# A minibinder against CcmA

The target was the cell shape determination protein CcmA from Xanthomonadaceae.

Target sequence: MFKNKPNLPEGQVDTLIGPQVVIHGDLHFSGGLYVEGRVVGKVHAEDGAKAVLTLADGGSVEGEIRAPVVVINGRVEGDVHSGERLELAPKARVDGNVYYKVVEMAAGSRLSGRLLHVESAAQAAELPDGDERVDFASVVG

Starting binder: GSMSADLPEYGISLKAEIEDKGDEPPSMKLEPKGPPDSPEAEKKFKELSDKFIKAFEDYVKANQ

Predicted structure:
Amino acid sequence: MFKNKPNLPEGQVDTLIGPQVVIHGDLHFSGGLYVEGRVVGKVHAEDGAKAVLTLADGGSVEGEIRAPVVVINGRVEGDVHSGERLELAPKARVDGNVYYKVVEMAAGSRLSGRLLHVESAAQAAELPDGDERVDFASVVG
Amino acid sequence: GSMSADLPEYGISLKAEIEDKGDEPPSMKLEPKGPPDSPEAEKKFKELSDKFIKAFEDYVKANQ
């Protein structure tokens, strides 16, 4: 068992996408997914599943993320739909709209896009894409 | 620390908690309630969340 998991992922890790993996296509998952590589496509938790996506520092997603719990340490270019909890770690960079129920933002994280509250992931999917931007500029501590 | 605001005429509220352990970058947790149900409520909610985000940014700058 590895002891040096970056940013202590939420819960159990069932699937690891290593840093040398590049995926062109959609991922559907349940349980804990830890992504260190690059995904060009959608990363969607199965409907009704307990799921946690953790995007590692150095990992990236170009496309849509949809999961109840999402922890971002790397880069996302696209929209994020998090129906339970979203965490933006200090190195997180999101360029797109974020639909969230509860969010935790660390100093240093950046979002270029709309930060929109919804009560559930289903409600987030019904909202139109926004035309406003929120930049949460990093602060050097 | 924590911040909270209620806008009962719009049926929304926002709570924020700042966690600063000193050995990690500070973070702010936003916990809204009552999704906005009108364009006016959406505007007010955005103004409120922007204020809380600004307050967090000011906190981080002041405590660097």
């Amino acid at each position: 068992m590895f002891k040096n998991k970056p940013n202590l992922p939420e819960g159990q890790v069932d699937t690891l996408i290593g840093p040398q993996v590049v995926i062109h296509g959609d991922l559907h998952f349940s349980g804990g997914l830890y992504v260190e590589g690059r995904v060009v496509g959608k990363v969607h938790a199965e409907d009704g599943a307990k799921a946690v996506l953790t995007l590692a520092d150095g990992g990236s997603v170009e496309g849509e993320i949809r999961a109840p719990v999402v922890v971002i340490n790397g880069r996302v270019e696209g929209d994020v739909h998090s129906g339970e909890r979203l965490e933006l770690a200090p190195k997180a960079r999101v360029d797109g709209n974020v639909y969230y129920k509860v969010v935790e933002m660390a100093a240093g994280s950046r979002l270029s896009g709309r930060l929109l509250h919804v009560e559930s992931a289903a409600q987030a999917a019904e909202l139109p894409d926004g035309d406003e931007r929120v930049d949460f500029a990093s602060v050097v501590g | 620390g924590s911040m909270s605001a209620d806008l009962p005429e719009y049926g929304i509220s926002l709570k924020a908690e700042i966690e600063d352990k000193g050995d990690e970058p500070p973070s702010m947790k936003l916990e809204p309630k009552g999704p906005p149900d009108s364009p006016e409520a959406e505007k007010k909610f955005k103004e409120l969340s922007d204020k809380f985000i600004k307050a967090f940014e000011d906190y981080v700058k002041a405590n660097q």

All structures, and every judgment of whether binding rose, fell or held, were computed rather than measured.

## The strands and the adjoining loop

The first variant, L14M, changed a leucine on binder strand 2 that had no stable contact with the target. Relative to the starting design, it did not appreciably alter the predicted association. Methionine made no lasting contact either, which probably explains the indifference, although binder L30 lost its packing against target M105. The starting sequence remained the working design.

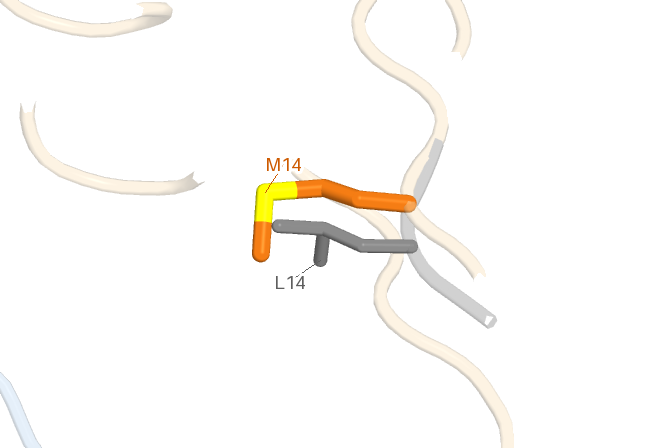
L14M, with the old side chain gray and the new one orange; target residues, blue in close-ups, are too distant to appear here. In every panel, a dashed line is a polar contact in that particular model; the discussion ignores those that don't recur across predictions.

G1S+P32A changed the N-terminal glycine, which had no regular partner, and a strand 3 proline resting against target Y100 and H117. My read of the prediction was a probable loss in affinity. The variant could not be placed reliably on the target. Removing the proline ring from two aromatic neighbors is a plausible cause, but the mutations were not separated.

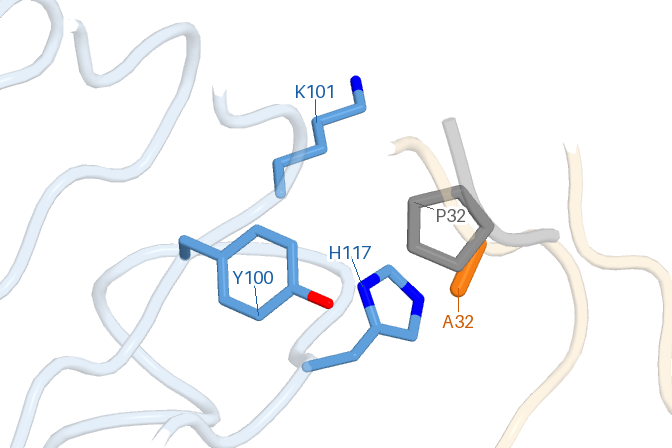
P32A laid onto the earlier pose, beside target Y100, K101 and H117.

P35Y replaced a loop proline that touched target E119. It left modelled binding about where it was and was not kept. Tyrosine leaned on the same glutamate, so the larger ring apparently found nothing extra to hold.

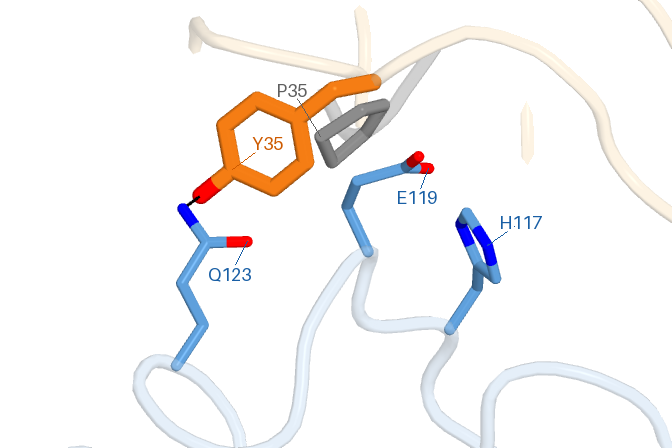
P35Y with target H117, E119 and Q123.

Next door, G34D replaced a glycine whose backbone hydrogen-bonded to target E119. Relative to the working design, it weakened the predicted association, and no convincing complex emerged. Aspartate may have repelled the glutamate, or the loop may have needed glycine's backbone freedom.

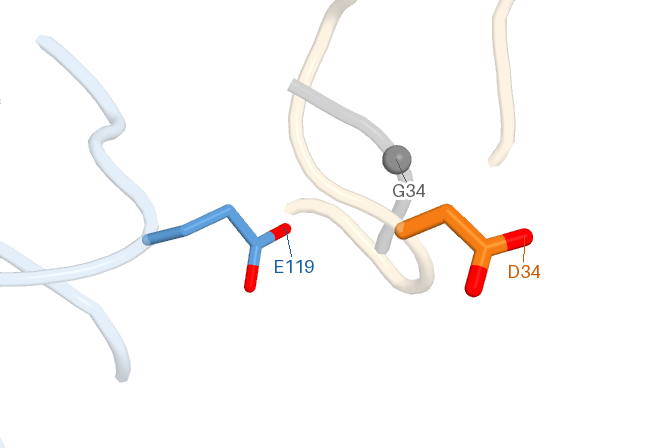
G34D laid onto the earlier pose, near target E119.

L30W changed a strand 3 leucine that paired its backbone with target V103 and packed against target V103 and M105. I read the computed result as a likely drop in affinity. The binding mode became uncertain, and I suspect an indole was too bulky to let the two strands meet.

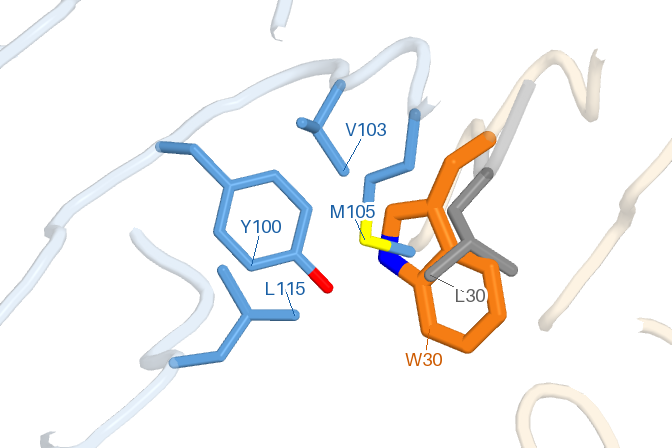
L30W laid onto the earlier pose, among target Y100, V103, M105 and L115.

## The face of the helix

F56E+E57D+V60E altered three helix residues: F56 touched target A107 and F136, E57 touched target F136, and V60 touched target A107. Together the mutations impaired predicted binding and left no dependable pose. Putting carboxylates against a nonpolar surface was probably costly, though no single mutation can be blamed.

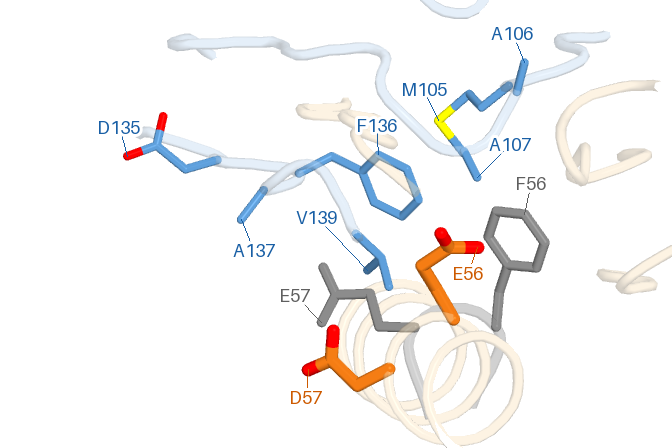
F56E and E57D laid onto the earlier pose, near target M105, A107 and F136.

P32A+S49V+K51L again removed the proline lying against target Y100 and H117, this time along with two helix residues lacking steady contacts. The computed association was weaker than the working design's, and the placement was unresolved. Both variants containing P32A had now lost ground, which made it a suspect without isolating it.

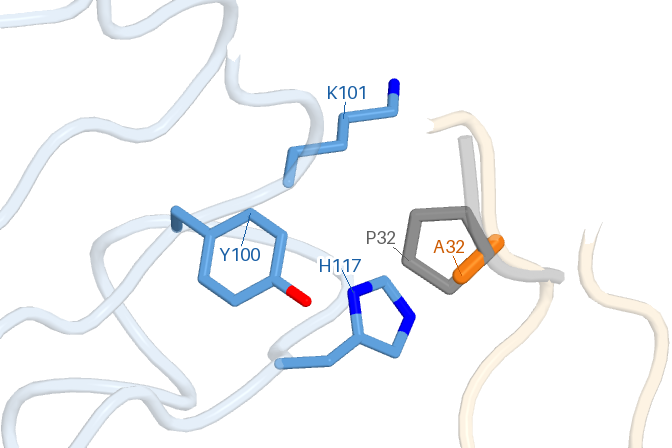
P32A from the triple variant, laid onto the earlier pose by target Y100, K101 and H117.

K46E reversed the charge of a helix residue with no consistent target contact. The prediction pointed to a gain in affinity, and this became the working design. The binder shifted, with E46 forming a salt bridge to target R114 and packing against target R114 and L116. An acid presumably suited that arginine better than lysine had. Binder K51 also picked up a salt bridge to target E132.

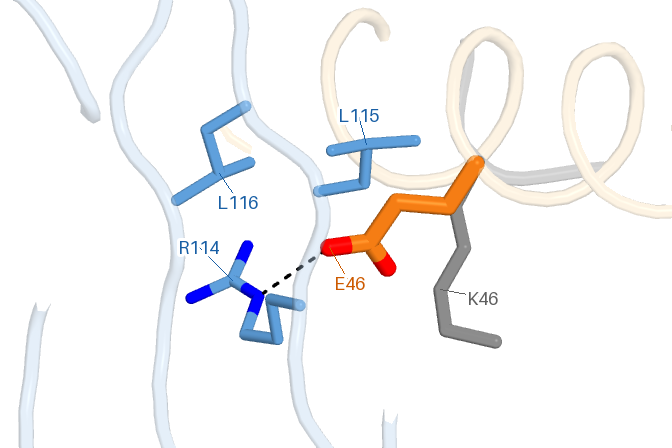
K46E with target R114, L115 and L116, the old binder laid onto the new pose.

## Strand 3 and the loop beyond it

L30V shortened the leucine that contacted target V103 through both backbone pairing and packing. Modelled binding hardly moved, so leucine stayed. Valine preserved both interactions in a shifted pose, suggesting that this site accepts a smaller aliphatic group more readily than tryptophan. Binder K51 lost its bridge to target E132, while some packing was gained elsewhere.

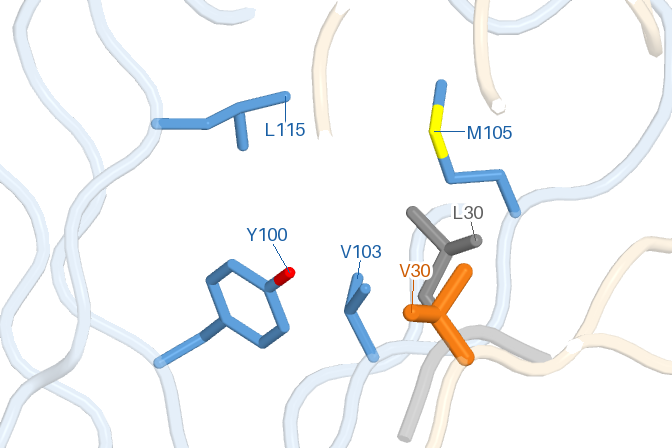
L30V among target Y100, V103, M105 and L115.

S27R replaced a strand 3 serine that hydrogen-bonded to target E104 and lay against target E104 and A106. The predicted association was essentially unchanged, and serine was retained. Arginine kept the packing and exchanged the hydrogen bond for a salt bridge, apparently an even trade.

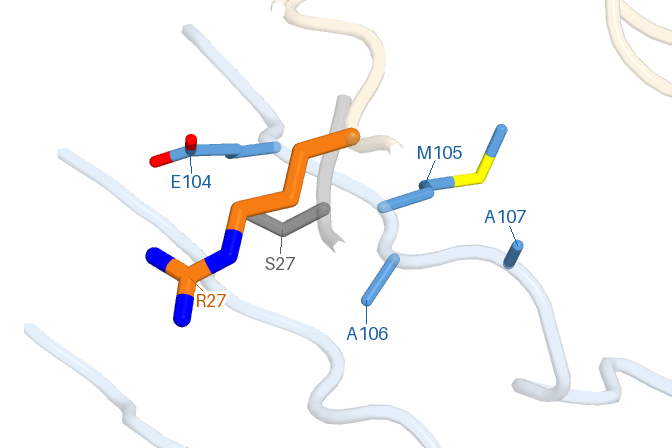
S27R alongside target E104, M105, A106 and A107.

P36V changed a loop proline that sat against target H117. My read was a large gain in predicted affinity, and the mutation joined the working design. Valine still touched the histidine, but the pose adjusted: the backbone of binder G34 hydrogen-bonded to target H117, binder F45 reached target Y100, and binder K51 let go of target E132. Releasing proline's constraint may have let the loop settle better.

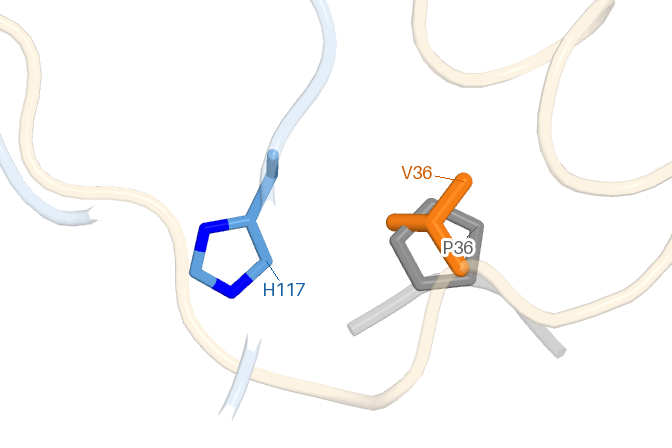
P36V beside target H117, the old binder laid onto the new pose.

## Helix and sheet together

E42F replaced a helix glutamate lying against target L116. It impaired computed binding and was set aside. Phenylalanine met the same leucine, but the binder moved and its F45 lost contact with target Y100 and L116. In this background, the ring may have been accommodated at its neighbor's expense.

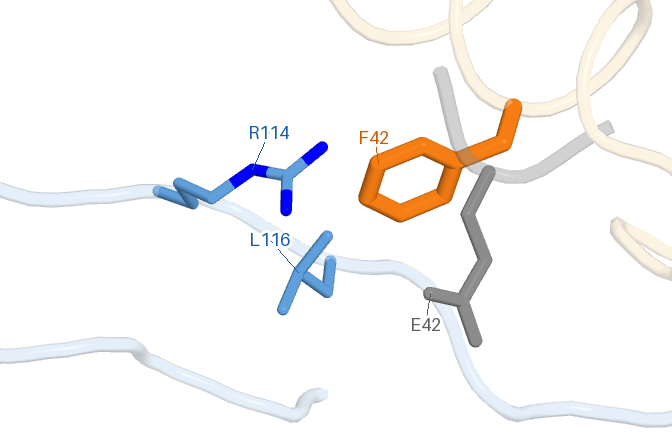
E42F with target R114 and L116.

I53L changed a helix isoleucine that only grazed target L115. Compared with the working design, it weakened the modelled association. Leucine reached target M105 and F136, but in the shifted pose binder F45 left target Y100 and binder E46 stopped packing against target R114. Those losses may have outweighed the new contacts.

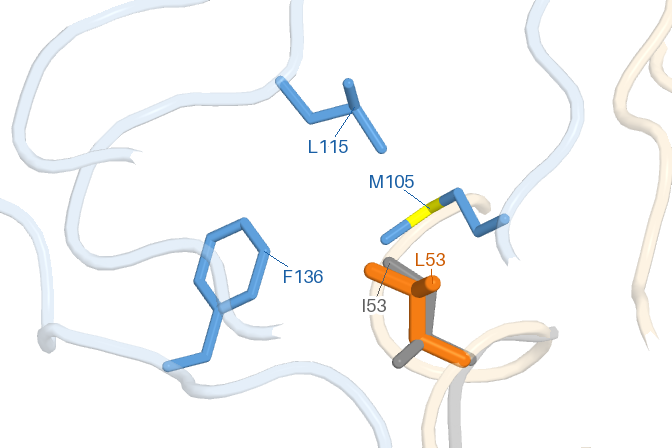
I53L with target M105, L115 and F136, the old binder laid onto the new pose.

E17T+E19K+E42F replaced three glutamates: E17 on strand 2 had no stable partner, E19 sat near the like-charged target E104, and E42 touched target L116. The calculation suggested a loss in affinity. Binder K19 bridged to target E104, but binder F42 merely brushed target H117. Binder G34 also lost its hydrogen bond to that histidine, and binder F45 came away from target Y100 and L116, perhaps costing more than the bridge supplied.

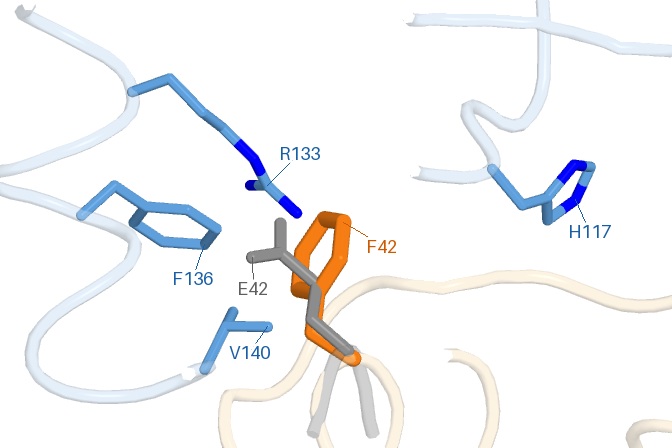
E42F near target H117, R133, F136 and V140, the old binder laid onto the new pose.

I18W+K29M+L30W changed three strand residues: I18 skimmed target V140, K29 rested on target V102, and L30 paired with and packed against target V103. The combination severely impaired predicted binding, and no trustworthy pose was found. That fits the earlier trouble with L30W alone, although the other mutations may have added to it.

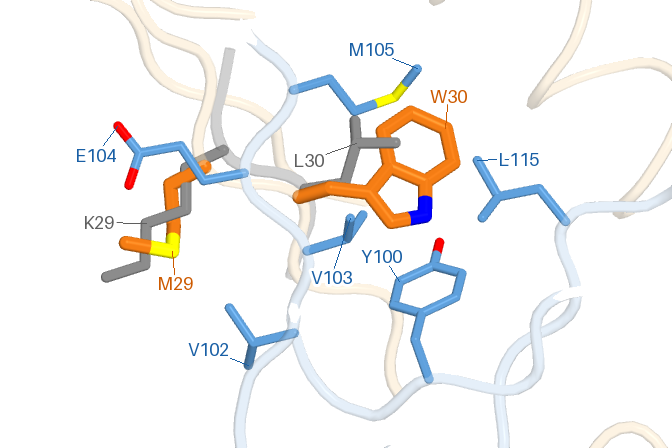
L30W and K29M laid onto the earlier pose, near target Y100, V102, V103 and M105.

G1W+K29L+V36L altered the glycine that lightly touched target V139 to G141, the lysine against target V102 and the valine against target H117. The predicted association weakened, so the working design stood. Binder W1 found no lasting partner, both leucines kept their predecessors' contacts, and binder L29 added target E104. Binder F45 lost target Y100, but the contacts offer no clear explanation.

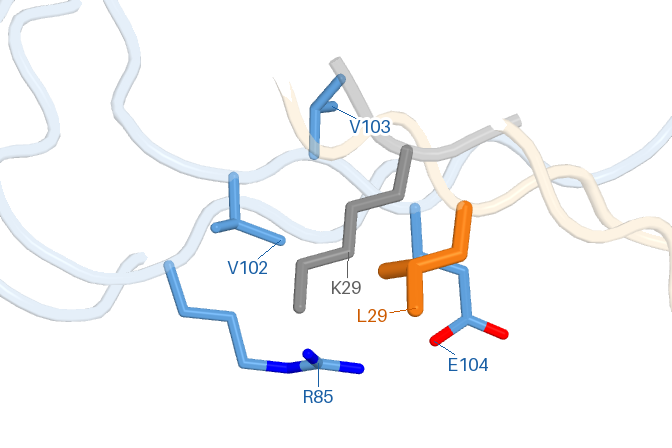
K29L with target R85, V102, V103 and E104.

## Around target E104 and M105

L14M+E19K changed two strand 2 residues, the leucine now just reaching target Y100 and the glutamate close to target E104. I read this as a probable gain in computed affinity, and both mutations were carried forward. Methionine remained marginal, while lysine formed a salt bridge with target E104. Turning repulsion into attraction is the likeliest reason, since L14M had been neutral earlier, but E19K was never tried alone. Other contacts changed too: binder P26 gained target A107, for example, while binder F45 lost target Y100 and L116, so that packing was evidently not essential.

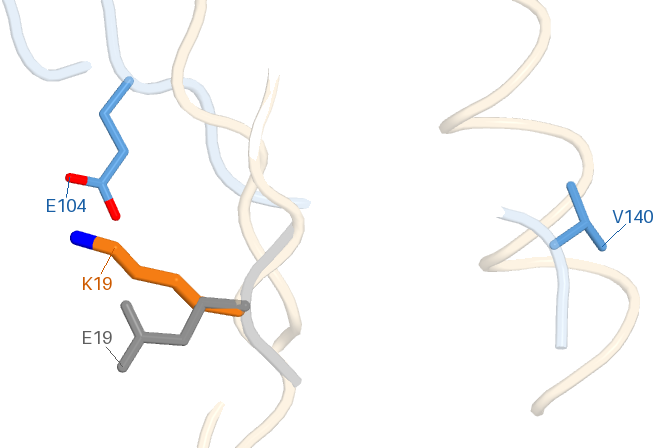
E19K with target E104 and V140.

E17T+E42F+I53L changed E17, still without a steady partner, E42 against target L116, and I53, now against target M105. It improved predicted binding and became the working design. Threonine made no stable contact, and the other two positions kept their partners. As the pose shifted, binder L30 and S49 engaged target Y100, through packing and a hydrogen bond respectively, and binder V36 reached target E119, while contacts near the binder's N-terminus fell away. E42F and I53L had each hurt alone in an earlier background, so their effects seem to depend on the surrounding sequence and pose.

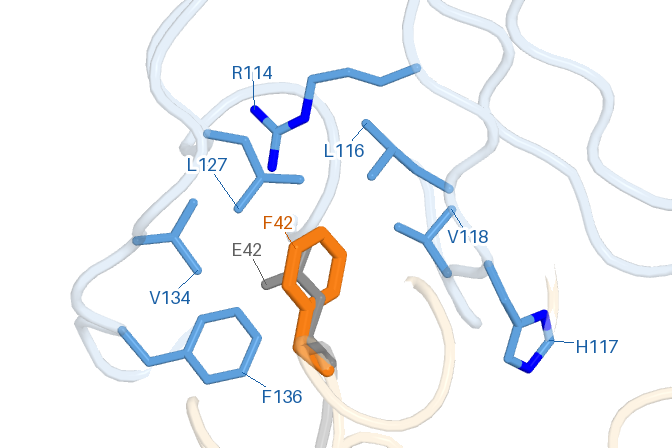
E42F near target R114, L116, H117 and V118, the old binder laid onto the new pose.

S27D+L53R+F56Y replaced the serine hydrogen-bonded to target E104, the leucine on target M105 and the phenylalanine against target A106 and A107. It greatly weakened the predicted association and was not adopted. Binder R53 hydrogen-bonded to the backbone of target L111 and G113, and binder Y56 to that of target A107. These bonds probably could not repay the lost nonpolar packing and the placement of binder D27 beside the like-charged target E104.

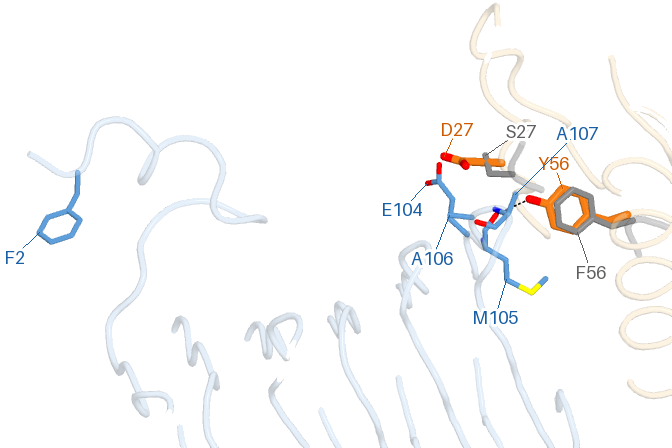
S27D and F56Y with target F2, E104, M105, A106 and A107.

## The whole interface

The best design carried L14M+E17T+E19K+P36V+E42F+K46E+I53L. It was predicted to bind far better than the start, with a confidently modelled interface.

Final binder: GSMSADLPEYGISMKATIKDKGDEPPSMKLEPKGPVDSPEAFKKFEELSDKFLKAFEDYVKANQ

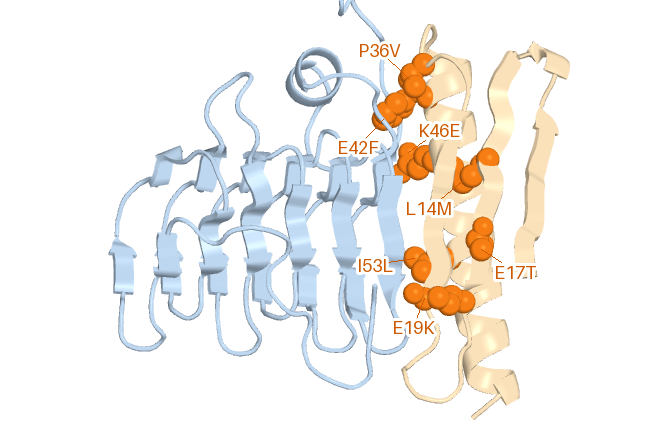
The final complex, with the target pale blue, the binder pale orange and side chains that differ from the start as orange spheres.

The predictions favor a binder strand whose backbone at P26, M28 and L30 pairs with target A107, M105 and V103. Binder position 30 suits leucine or valine. Facing target E104, they favor serine or arginine at binder position 27 and probably lysine at 19. Binder P32 against target Y100 and H117 appears worth keeping, followed in the loop by glycine at 34 and valine at 36.

On the binder helix, the predictions favor glutamate at 46 opposite target R114, and nonpolar side chains at 53, 56 and 60 over target M105 to A107. Binder F42 and L53 were favored only in combination with other mutations. The things to avoid are tryptophan at binder position 30, aspartate at 34 and, on the evidence of combined mutations, an acid facing target E104 or charges on the helix's nonpolar patch.